# Mutating a minibinder against a LuxR family regulator

An aspartate on one of the target's helices stands out at this site, its negative charge shared between neighbouring arginines of the binder. The target is a LuxR family transcriptional regulator from Flavobacteriaceae, and the binder is a 66-residue helical miniprotein. All structures and binding outcomes here are predictions, with no measurements behind them.

Target sequence: MKKDFNILLADDHSVVRHGISLLLKEAFRSINITHADSFDEVVSKLRQKQDLIFLDINLPGGNSTKMVEKIKQNHPNLLILMFSAYDETQYALRYIHAGANGFLNKDSSDEEIIKAVRSVIETGKYISDVVKEKILENALNKTPINPLEILSDREIEVAELLVNGEGNLEISNKLNIQMTTVSTFKNRIFEKLGINNVVRLVEILKIYKN

Starting binder: LPESFFISFYRIAARNQDAAKRLAAELRASGKRSDRREGNTVYEILLLGKNPEEVKEAKEEFWAAQ

The predicted pose of the binder on its target:
């Protein structure tokens, strides 16, 4: 059958999208590639049939794991491969739980990228060996290995700025959110981690954020 | 520009220098400012022989001087 496989590349950097496009066109026959540089554009492009999306975590207009949940709610058969510079040991499980079919680091080799795409197409999943090990450890221990895993992407961003000594106004300007929203994130971070000051947060980030 | 930008550039340039040159030209002619920034960075790496770290530092110094 002549059915093309439709891949959407969602990243706000044109060079990244074109680099992946070139790689995929060399490795796979009969694929069609479309591009998106924002989450609004992803939503627009999903009005046309897509089979697989490469989804950047930091896509403008995206809302961390909620963008994955929203995509899956509206397009339950769409394969979602997260494509991120973020450490997969700290982020992959939350995106997989949100409905992503896989999580791939942007530093991955060409061979690993091709392997991930083949795996998602053939089995509906791509999970790296490191993430598989973490899944097994979580199941055996019934506890999170890395306490930062309970934080959202925005909470991680706020936490990193806090440990750098940034105040609420500076954080609100950098993340383009209201100062009251920053305070809400700070309280949520402290509650989720069971801490009451930034010094404890520095210790946690130094141990678990690499 | 993120490290993934430079990794992706190496993917393109290592495979097909003509495709990398065409992409740089298209991005430099783009109506989008972000595309033009990317295009100028790729142009400097390809045509001026700079490695990605040198280009990143030079662009930061250039913008600081503006």
């Amino acid at each position: 059958m002549k059915k093309d496989f439709n891949i959407l590349l969602a990243d706000d950097h044109s060079v990244v999208r074109h680099g992946i496009s070139l790689l995929l066109k060399e490795a796979f026959r009969s694929i069609n590639i479309t591009h998106a540089d924002s989450f609004d554009e992803v939503v627009s492009k999903l009005r046309q049939k897509q089979d697989l999306i490469f989804l950047d975590i930091n896509l403008p207009g995206g809302n961390s794991t909620k963008m994955v949940e929203k995509i899956k709610q509206n397009h339950p058969n769409l394969l979602i491969l997260m494509f991120s510079a973020y450490d997969e040991t700290q982020y992959a499980l939350r995106y997989i739980h949100a409905g992503a079919n896989g999580f791939l680091n942007k530093d991955s080799s060409d061979e690993e990228i091709i392997k991930a795409v083949r795996s998602v197409i053939e089995t509906g999943k791509y999970i790296s060996d490191v993430v598989k090990e973490k899944i097994l450890e979580n199941a055996l221990n019934k506890t999170p290995i890395n306490p930062l895993e309970i934080l959202s992407d925005r909470e991680i961003e706020v936490a990193e700025l806090l440990v750098n000594g940034e105040g609420n106004l500076e954080i609100s300007n950098k993340l383009n959110i209201q100062m009251t929203t920053v305070s809400t994130f700070k309280n949520r971070i402290f509650e989720k981690l069971g801490i009451n000051n930034v010094v404890r947060l520095v210790e946690i980030l130094k141990i678990y954020k690499n | 520009l993120p490290e993934s930008f430079f990794i992706s550039f190496y993917r393109i340039a290592a495979r097909n220098q003509d495709a990398a040159k065409r992409l740089a030209a298209e991005l430099r002619a783009s109506g989008k400012r972000s595309d033009r920034r990317e295009g100028n960075t790729v142009y400097e790496i390809l045509l001026l022989g700079k490695n990605p770290e040198e280009v990143k530092e030079a662009k930061e110094e250039f913008w600081a001087a503006q």

That aspartate is the target's D110. The site also includes a helical face running from S14 to E26, partly hydrophobic, and a polar loop from K106 to S109. The binder's first helix lies across both, while its second and third helices meet the target around H13 to H18.

Every mutation is in the binder. Each step is compared with the current lead, the best design so far, which is initially the starting sequence.

## Step 1

With R11→H + R15→S + V42→I, predicted affinity decreases. In the lead, R11 and R15 both form salt bridges with target D110; R11 also hydrogen-bonds to the target's S108 backbone, and R15 pairs with its E26. V42 only grazes target V15. The variant has no reliable pose. Lost positive charge is a plausible cause, though the three mutations cannot be separated.

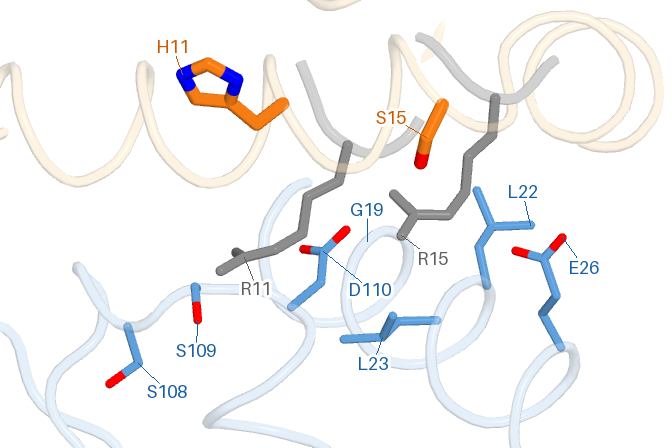
R11→H and R15→S near target E26, S108 and D110, with old side chains in gray, new ones in orange and target residues in blue. Dashes in these pictures mark polar contacts in a single prediction; the description keeps to bonds found in a majority of the models.

## Step 2

F9→A + D35→E + E38→R comes out behind in the prediction. Binder F9 brushes target V15, and D35 hydrogen-bonds to target S14. E38 rests against the target's H13, S14 and V15 and hydrogen-bonds to the backbone of the latter two. Arginine cannot accept such bonds, which may contribute, but the variant's placement is too uncertain to tell.

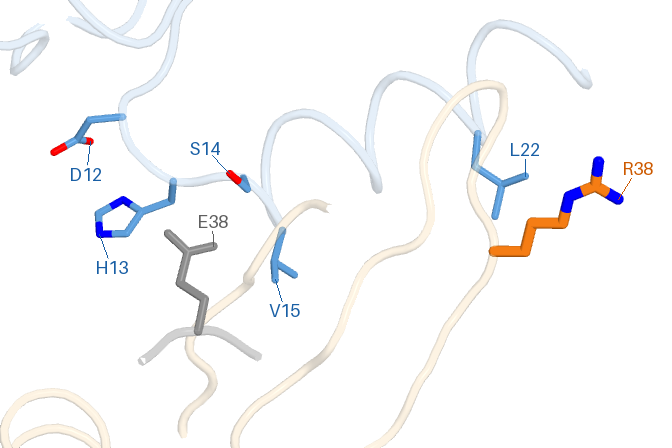
E38→R overlaid on the lead's pose, beside target H13, S14 and V15.

## Step 3

D35→E alone is predicted to bind worse, and no dependable complex emerges. Glutamate keeps the charge of this third-helix residue but adds a methylene. The hydrogen bond to target S14 therefore probably depends on aspartate's shorter reach.

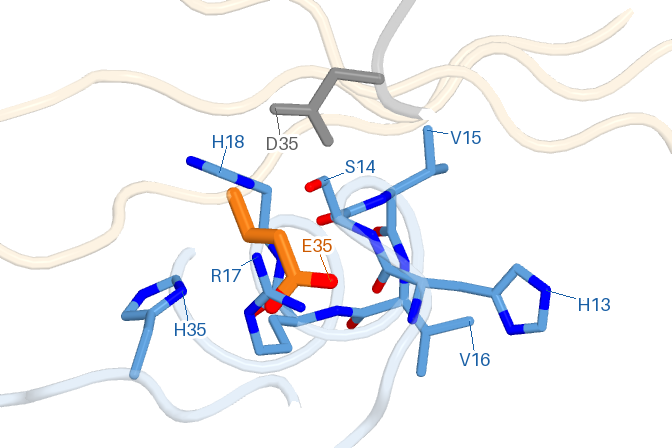
D35→E overlaid on the lead's pose, near target S14 and H18.

## Step 4

Predicted affinity falls with K32→R. The lysine sits in a binder loop and forms a salt bridge with target D37. Arginine could do so in principle, but the variant has no trustworthy pose, suggesting that the shape of the charged group matters too.

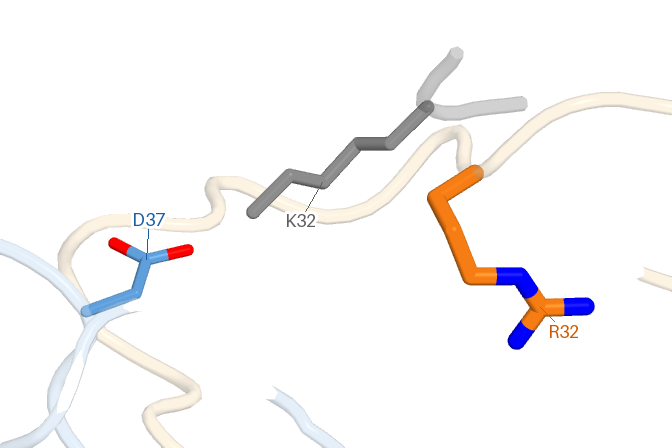
K32→R overlaid on the lead's pose, opposite target D37.

## Step 5

R11→T is predicted to bind worse, leaving the binding mode unresolved. Threonine is short and neutral, so it is unlikely to reach the target's S108 backbone and cannot form a salt bridge with D110. Here a mutation at position 11 is enough by itself to set the design back.

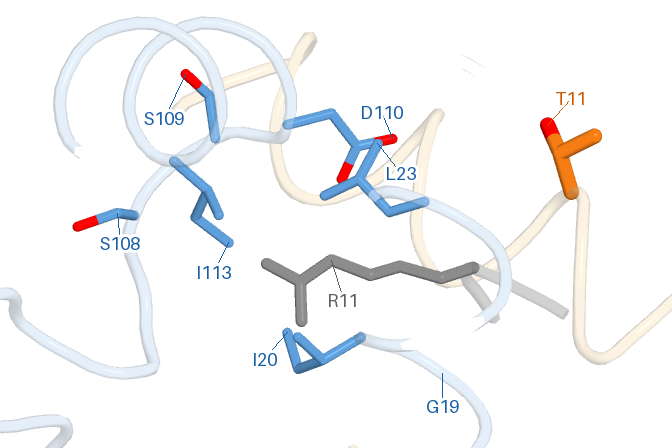
R11→T overlaid on the lead's pose, near target S108, S109 and D110.

## Step 6

L23→M comes out behind in the prediction. Binder L23, on the second helix, leans against target H18. Methionine is also hydrophobic, but unbranched and more flexible, and may fill this space less snugly. No firm pose is available to check that idea.

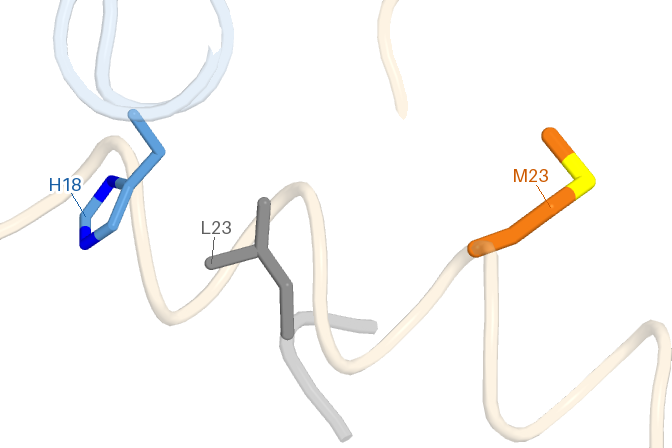
Binder L23→M overlaid on the lead's pose, next to target H18.

## Step 7

For S8→G + E38→D, predicted affinity decreases and the docking becomes uncertain. Binder S8 lies against target V15 and V16; glycine removes that side chain and tends to loosen helices. Aspartate may be too short to reach the target backbone that E38 binds. Either could be responsible.

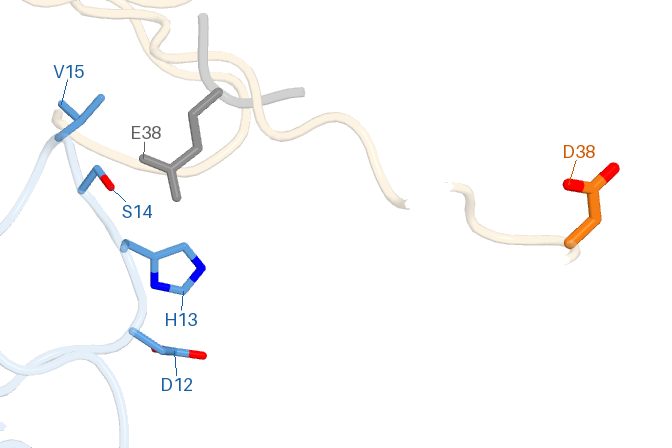
E38→D overlaid on the lead's pose, beside target H13, S14 and V15.

## Step 8

L27→I is predicted to bind worse, with no convincing pose. The leucine touches target S14 from the binder's second helix. Isoleucine has the same volume but branches closer to the backbone, which may suit the helix or its local packing less well.

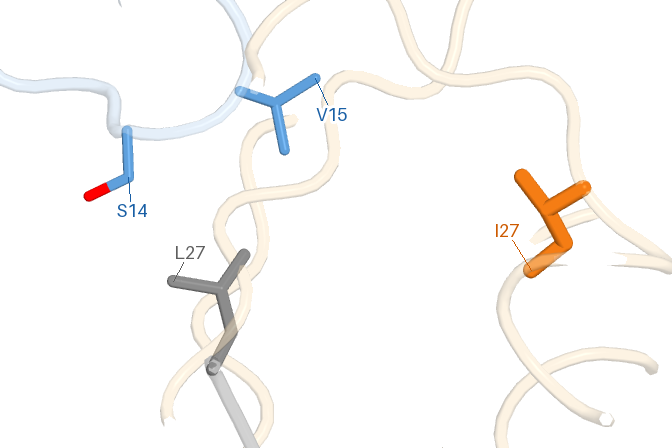
L27→I overlaid on the lead's pose, near target S14 and V15.

## Step 9

S8→E + R15→K + D35→L falls behind in the prediction, and its contacts cannot be assigned. Glutamate brings a charge to the spot facing target V15 and V16. Lysine may not span target E26 and D110 as arginine does, and leucine cannot replace D35's hydrogen bond to target S14. Their individual effects are unknown.

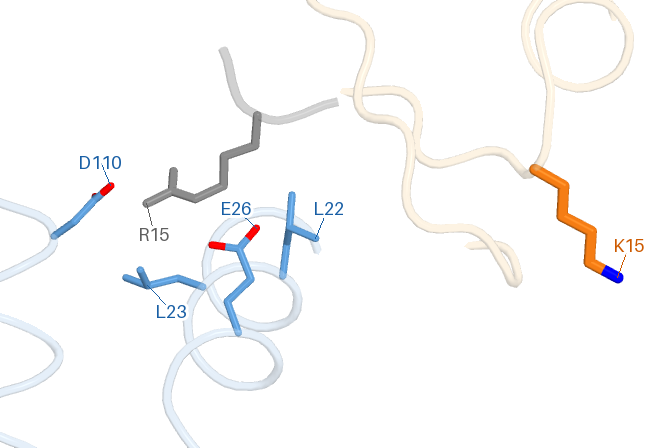
R15→K overlaid on the lead's pose, near target E26 and D110.

## Step 10

With R11→F, predicted affinity again decreases. Phenylalanine supplies bulk, but neither a charge for target D110 nor a donor for the S108 backbone, and the complex is poorly defined. Together with the threonine result, this suggests that the position needs arginine's polar tip as well as its size.

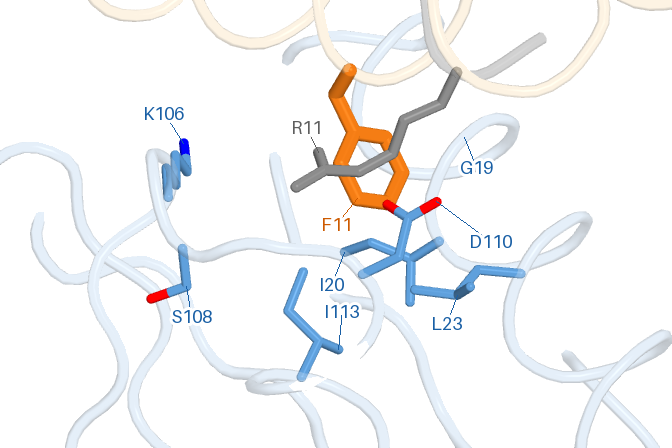
R11→F near target S108, D110 and I113.

## Step 11

Q17→L comes out ahead in the prediction and becomes the current lead. Neither residue makes a lasting target contact from this spot on the second helix, and binder L27 even loses its packing against target S14. The contacts do not explain the gain. Leucine may stabilise the binder's own fold.

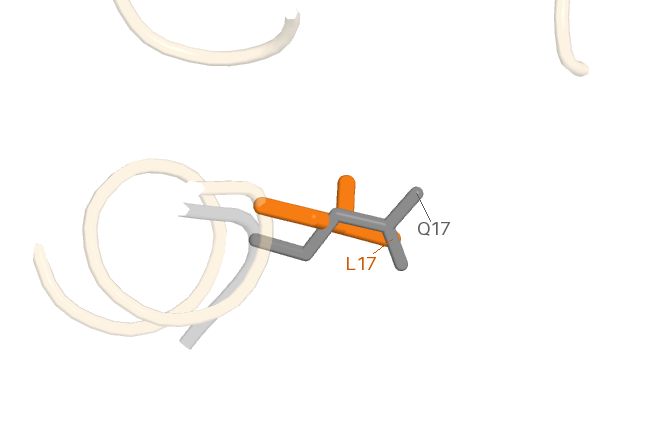
Q17→L, with no target residue close enough to draw.

## Step 12

Predicted affinity drops sharply with I12→V + L27→V. In the current lead, binder I12 nestles against target H18, G19 and L22, while L27 only skims target S14 and V15. Glycine has no side chain, leaving room for a partner to fill, and the smaller valine may leave a gap. This remains an inference, since both positions shrink together and no reliable pose results.

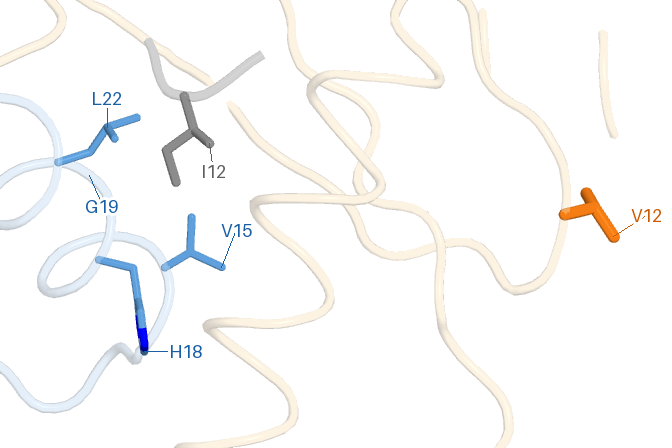
I12→V overlaid on the lead's pose, facing target H18, G19 and L22.

## Step 13

E3→K + F5→M + S8→Q increases predicted affinity, and all three first-helix mutations carry forward. Binder E3 has no steady partner, whereas K3 forms a salt bridge with target D107. M5 keeps phenylalanine's contact with target V15, and Q8 keeps serine's contacts with V15 and V16. Binder R11 loses some packing against target D110 but retains the salt bridge. The new charge pair is an appealing explanation, although no variant isolates it.

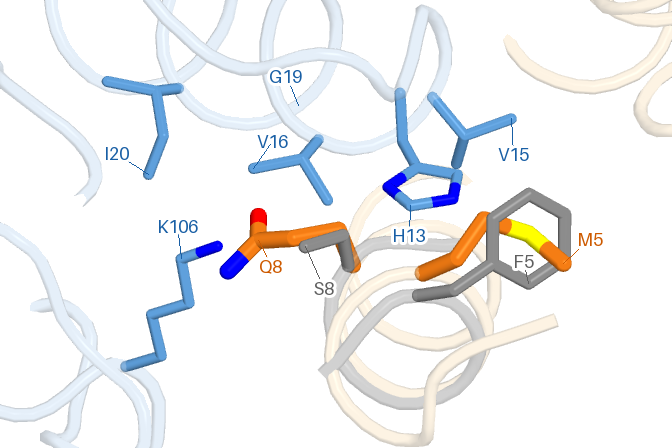
S8→Q and F5→M beside target V15 and V16.

## Step 14

F6→Y + E26→R + W63→Y is predicted to bind far worse, with no settled pose. None of these binder residues, on the first, second and fourth helices, has a persistent target contact in the lead, so the contacts offer no explanation. Altered aromatic packing or the charge reversal may disturb the binder itself.

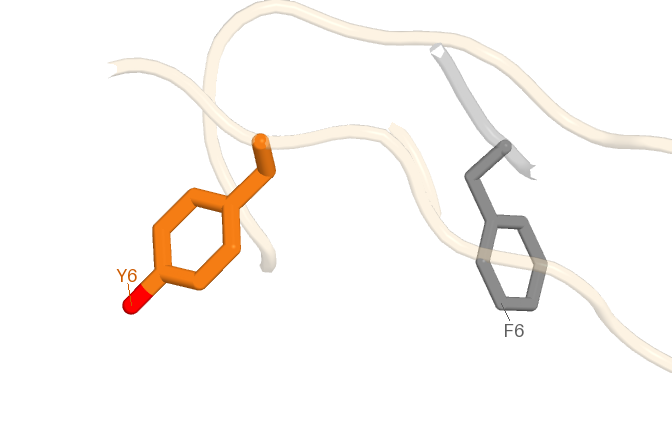
F6→Y overlaid on the lead's pose, with no target residue close enough to draw.

## Step 15

P2→T + R11→E + L23→M comes out far behind in the prediction. In the lead, binder P2 rests on target H13, and binder L23 on target V15 and H18. Glutamate at position 11 would face the like charge of target D110. Repulsion is plausible, but the pose is unresolved, and L23→M is already unfavourable alone in step 6.

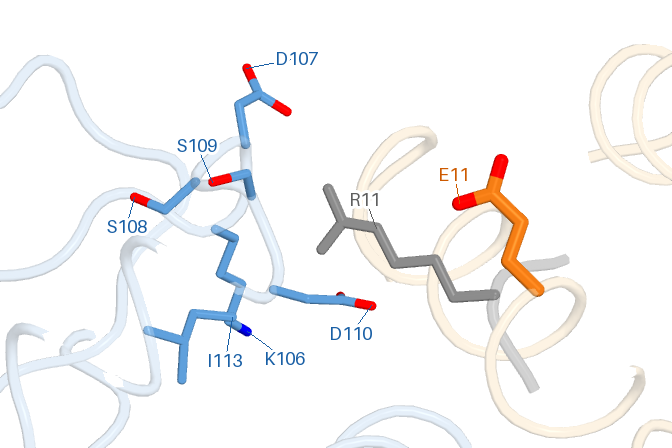
R11→E near target D107, S108 and D110.

## Step 16

L1→T + P2→I brings a large decrease in predicted affinity. At the binder's N-terminus, P2 sits against target H13 and L1 just reaches it. Proline's rigid ring may hold this end in place ahead of the first helix, but the variant gives no credible complex, and both residues change together.

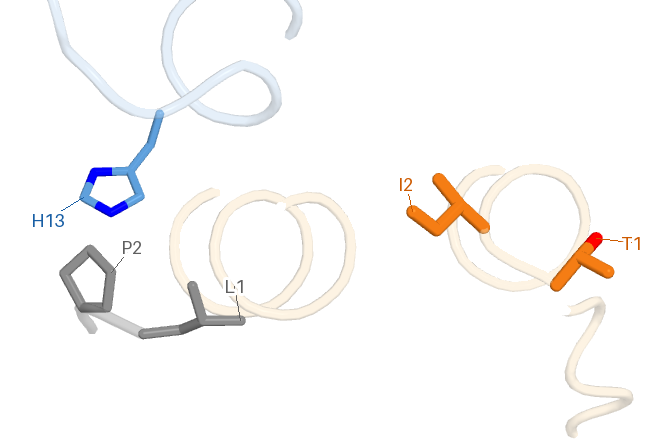
L1→T and P2→I overlaid on the lead's pose, beside target H13.

## Step 17

L1→T + E38→I is predicted to bind much worse and cannot be placed reliably. Binder L1 has only marginal contact with target H13, whereas isoleucine removes the carboxylate that hydrogen-bonds to the target's S14 and V15 backbone. That loss seems the likelier cause, although L1→T appears in both this setback and the previous one.

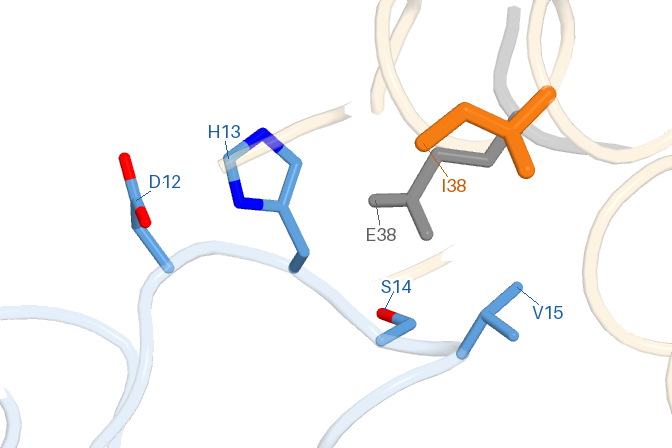
E38→I overlaid on the lead's pose, near target H13, S14 and V15.

## Step 18

With K59→A + A64→R, predicted affinity increases substantially, and this variant becomes the current lead. Both positions lie on the fourth helix and have no steady target contact before or after. New packing appears along the first helix instead: binder Q8 meets target I20, R11 meets target S109, and R15 meets target L23. The pair may act indirectly through the binder's fold, but how, and through which mutation, is unclear.

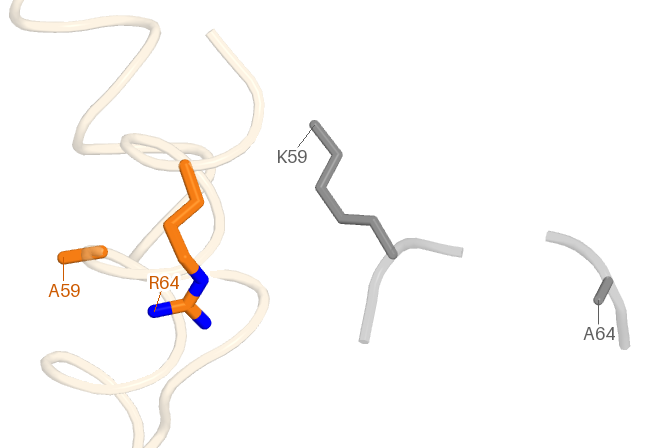
K59→A and A64→R with the two binders superimposed and no target residue close enough to draw.

## The final design

The best design overall comes from step 18 and carries E3→K + F5→M + S8→Q + Q17→L + K59→A + A64→R. It is predicted to bind far better than the starting binder, with a confidently modelled interface.

Final binder: LPKSMFIQFYRIAARNLDAAKRLAAELRASGKRSDRREGNTVYEILLLGKNPEEVKEAAEEFWRAQ

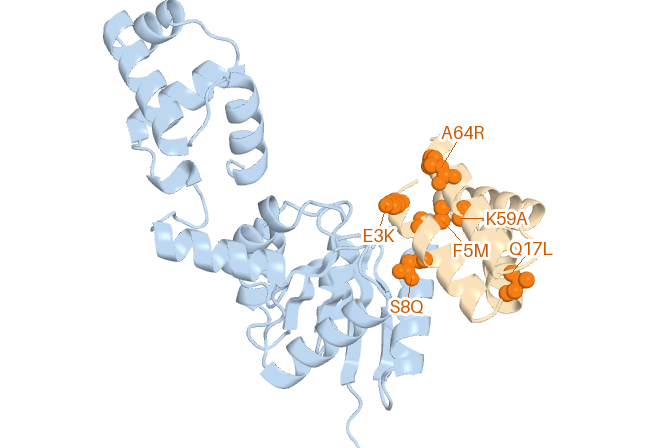
The whole final complex, with the target in pale blue, the binder in pale orange and side chains that differ from the start as orange spheres.

## What this target wants from a binder

The predictions favor positive charges along the binder's first helix, facing the target's acidic residues. Arginine at 11 serves target D110 and the S108 backbone, and is the best-supported choice. Arginine at 15 spans target E26 and D110, and lysine at 3 pairs with D107, though neither is tested alone.

The target's helical face is covered by binder M5, Q8, F9 and L23 around V15, and by I12 over G19 and L22. Nearby, the predictions favor short aspartate at 35 for target S14, glutamate at 38 for the S14 and V15 backbone, lysine at 32 for D37, and proline at 2 against H13. The cases for E38, P2 and I12 rest on combined mutations.

The models argue against removing the charge at 11 and against assuming that similar residues are interchangeable: D35→E, K32→R, L23→M and L27→I each lower predicted affinity alone. Positions away from the target also deserve attention, since mutations there produce both a large predicted loss and the largest predicted gain.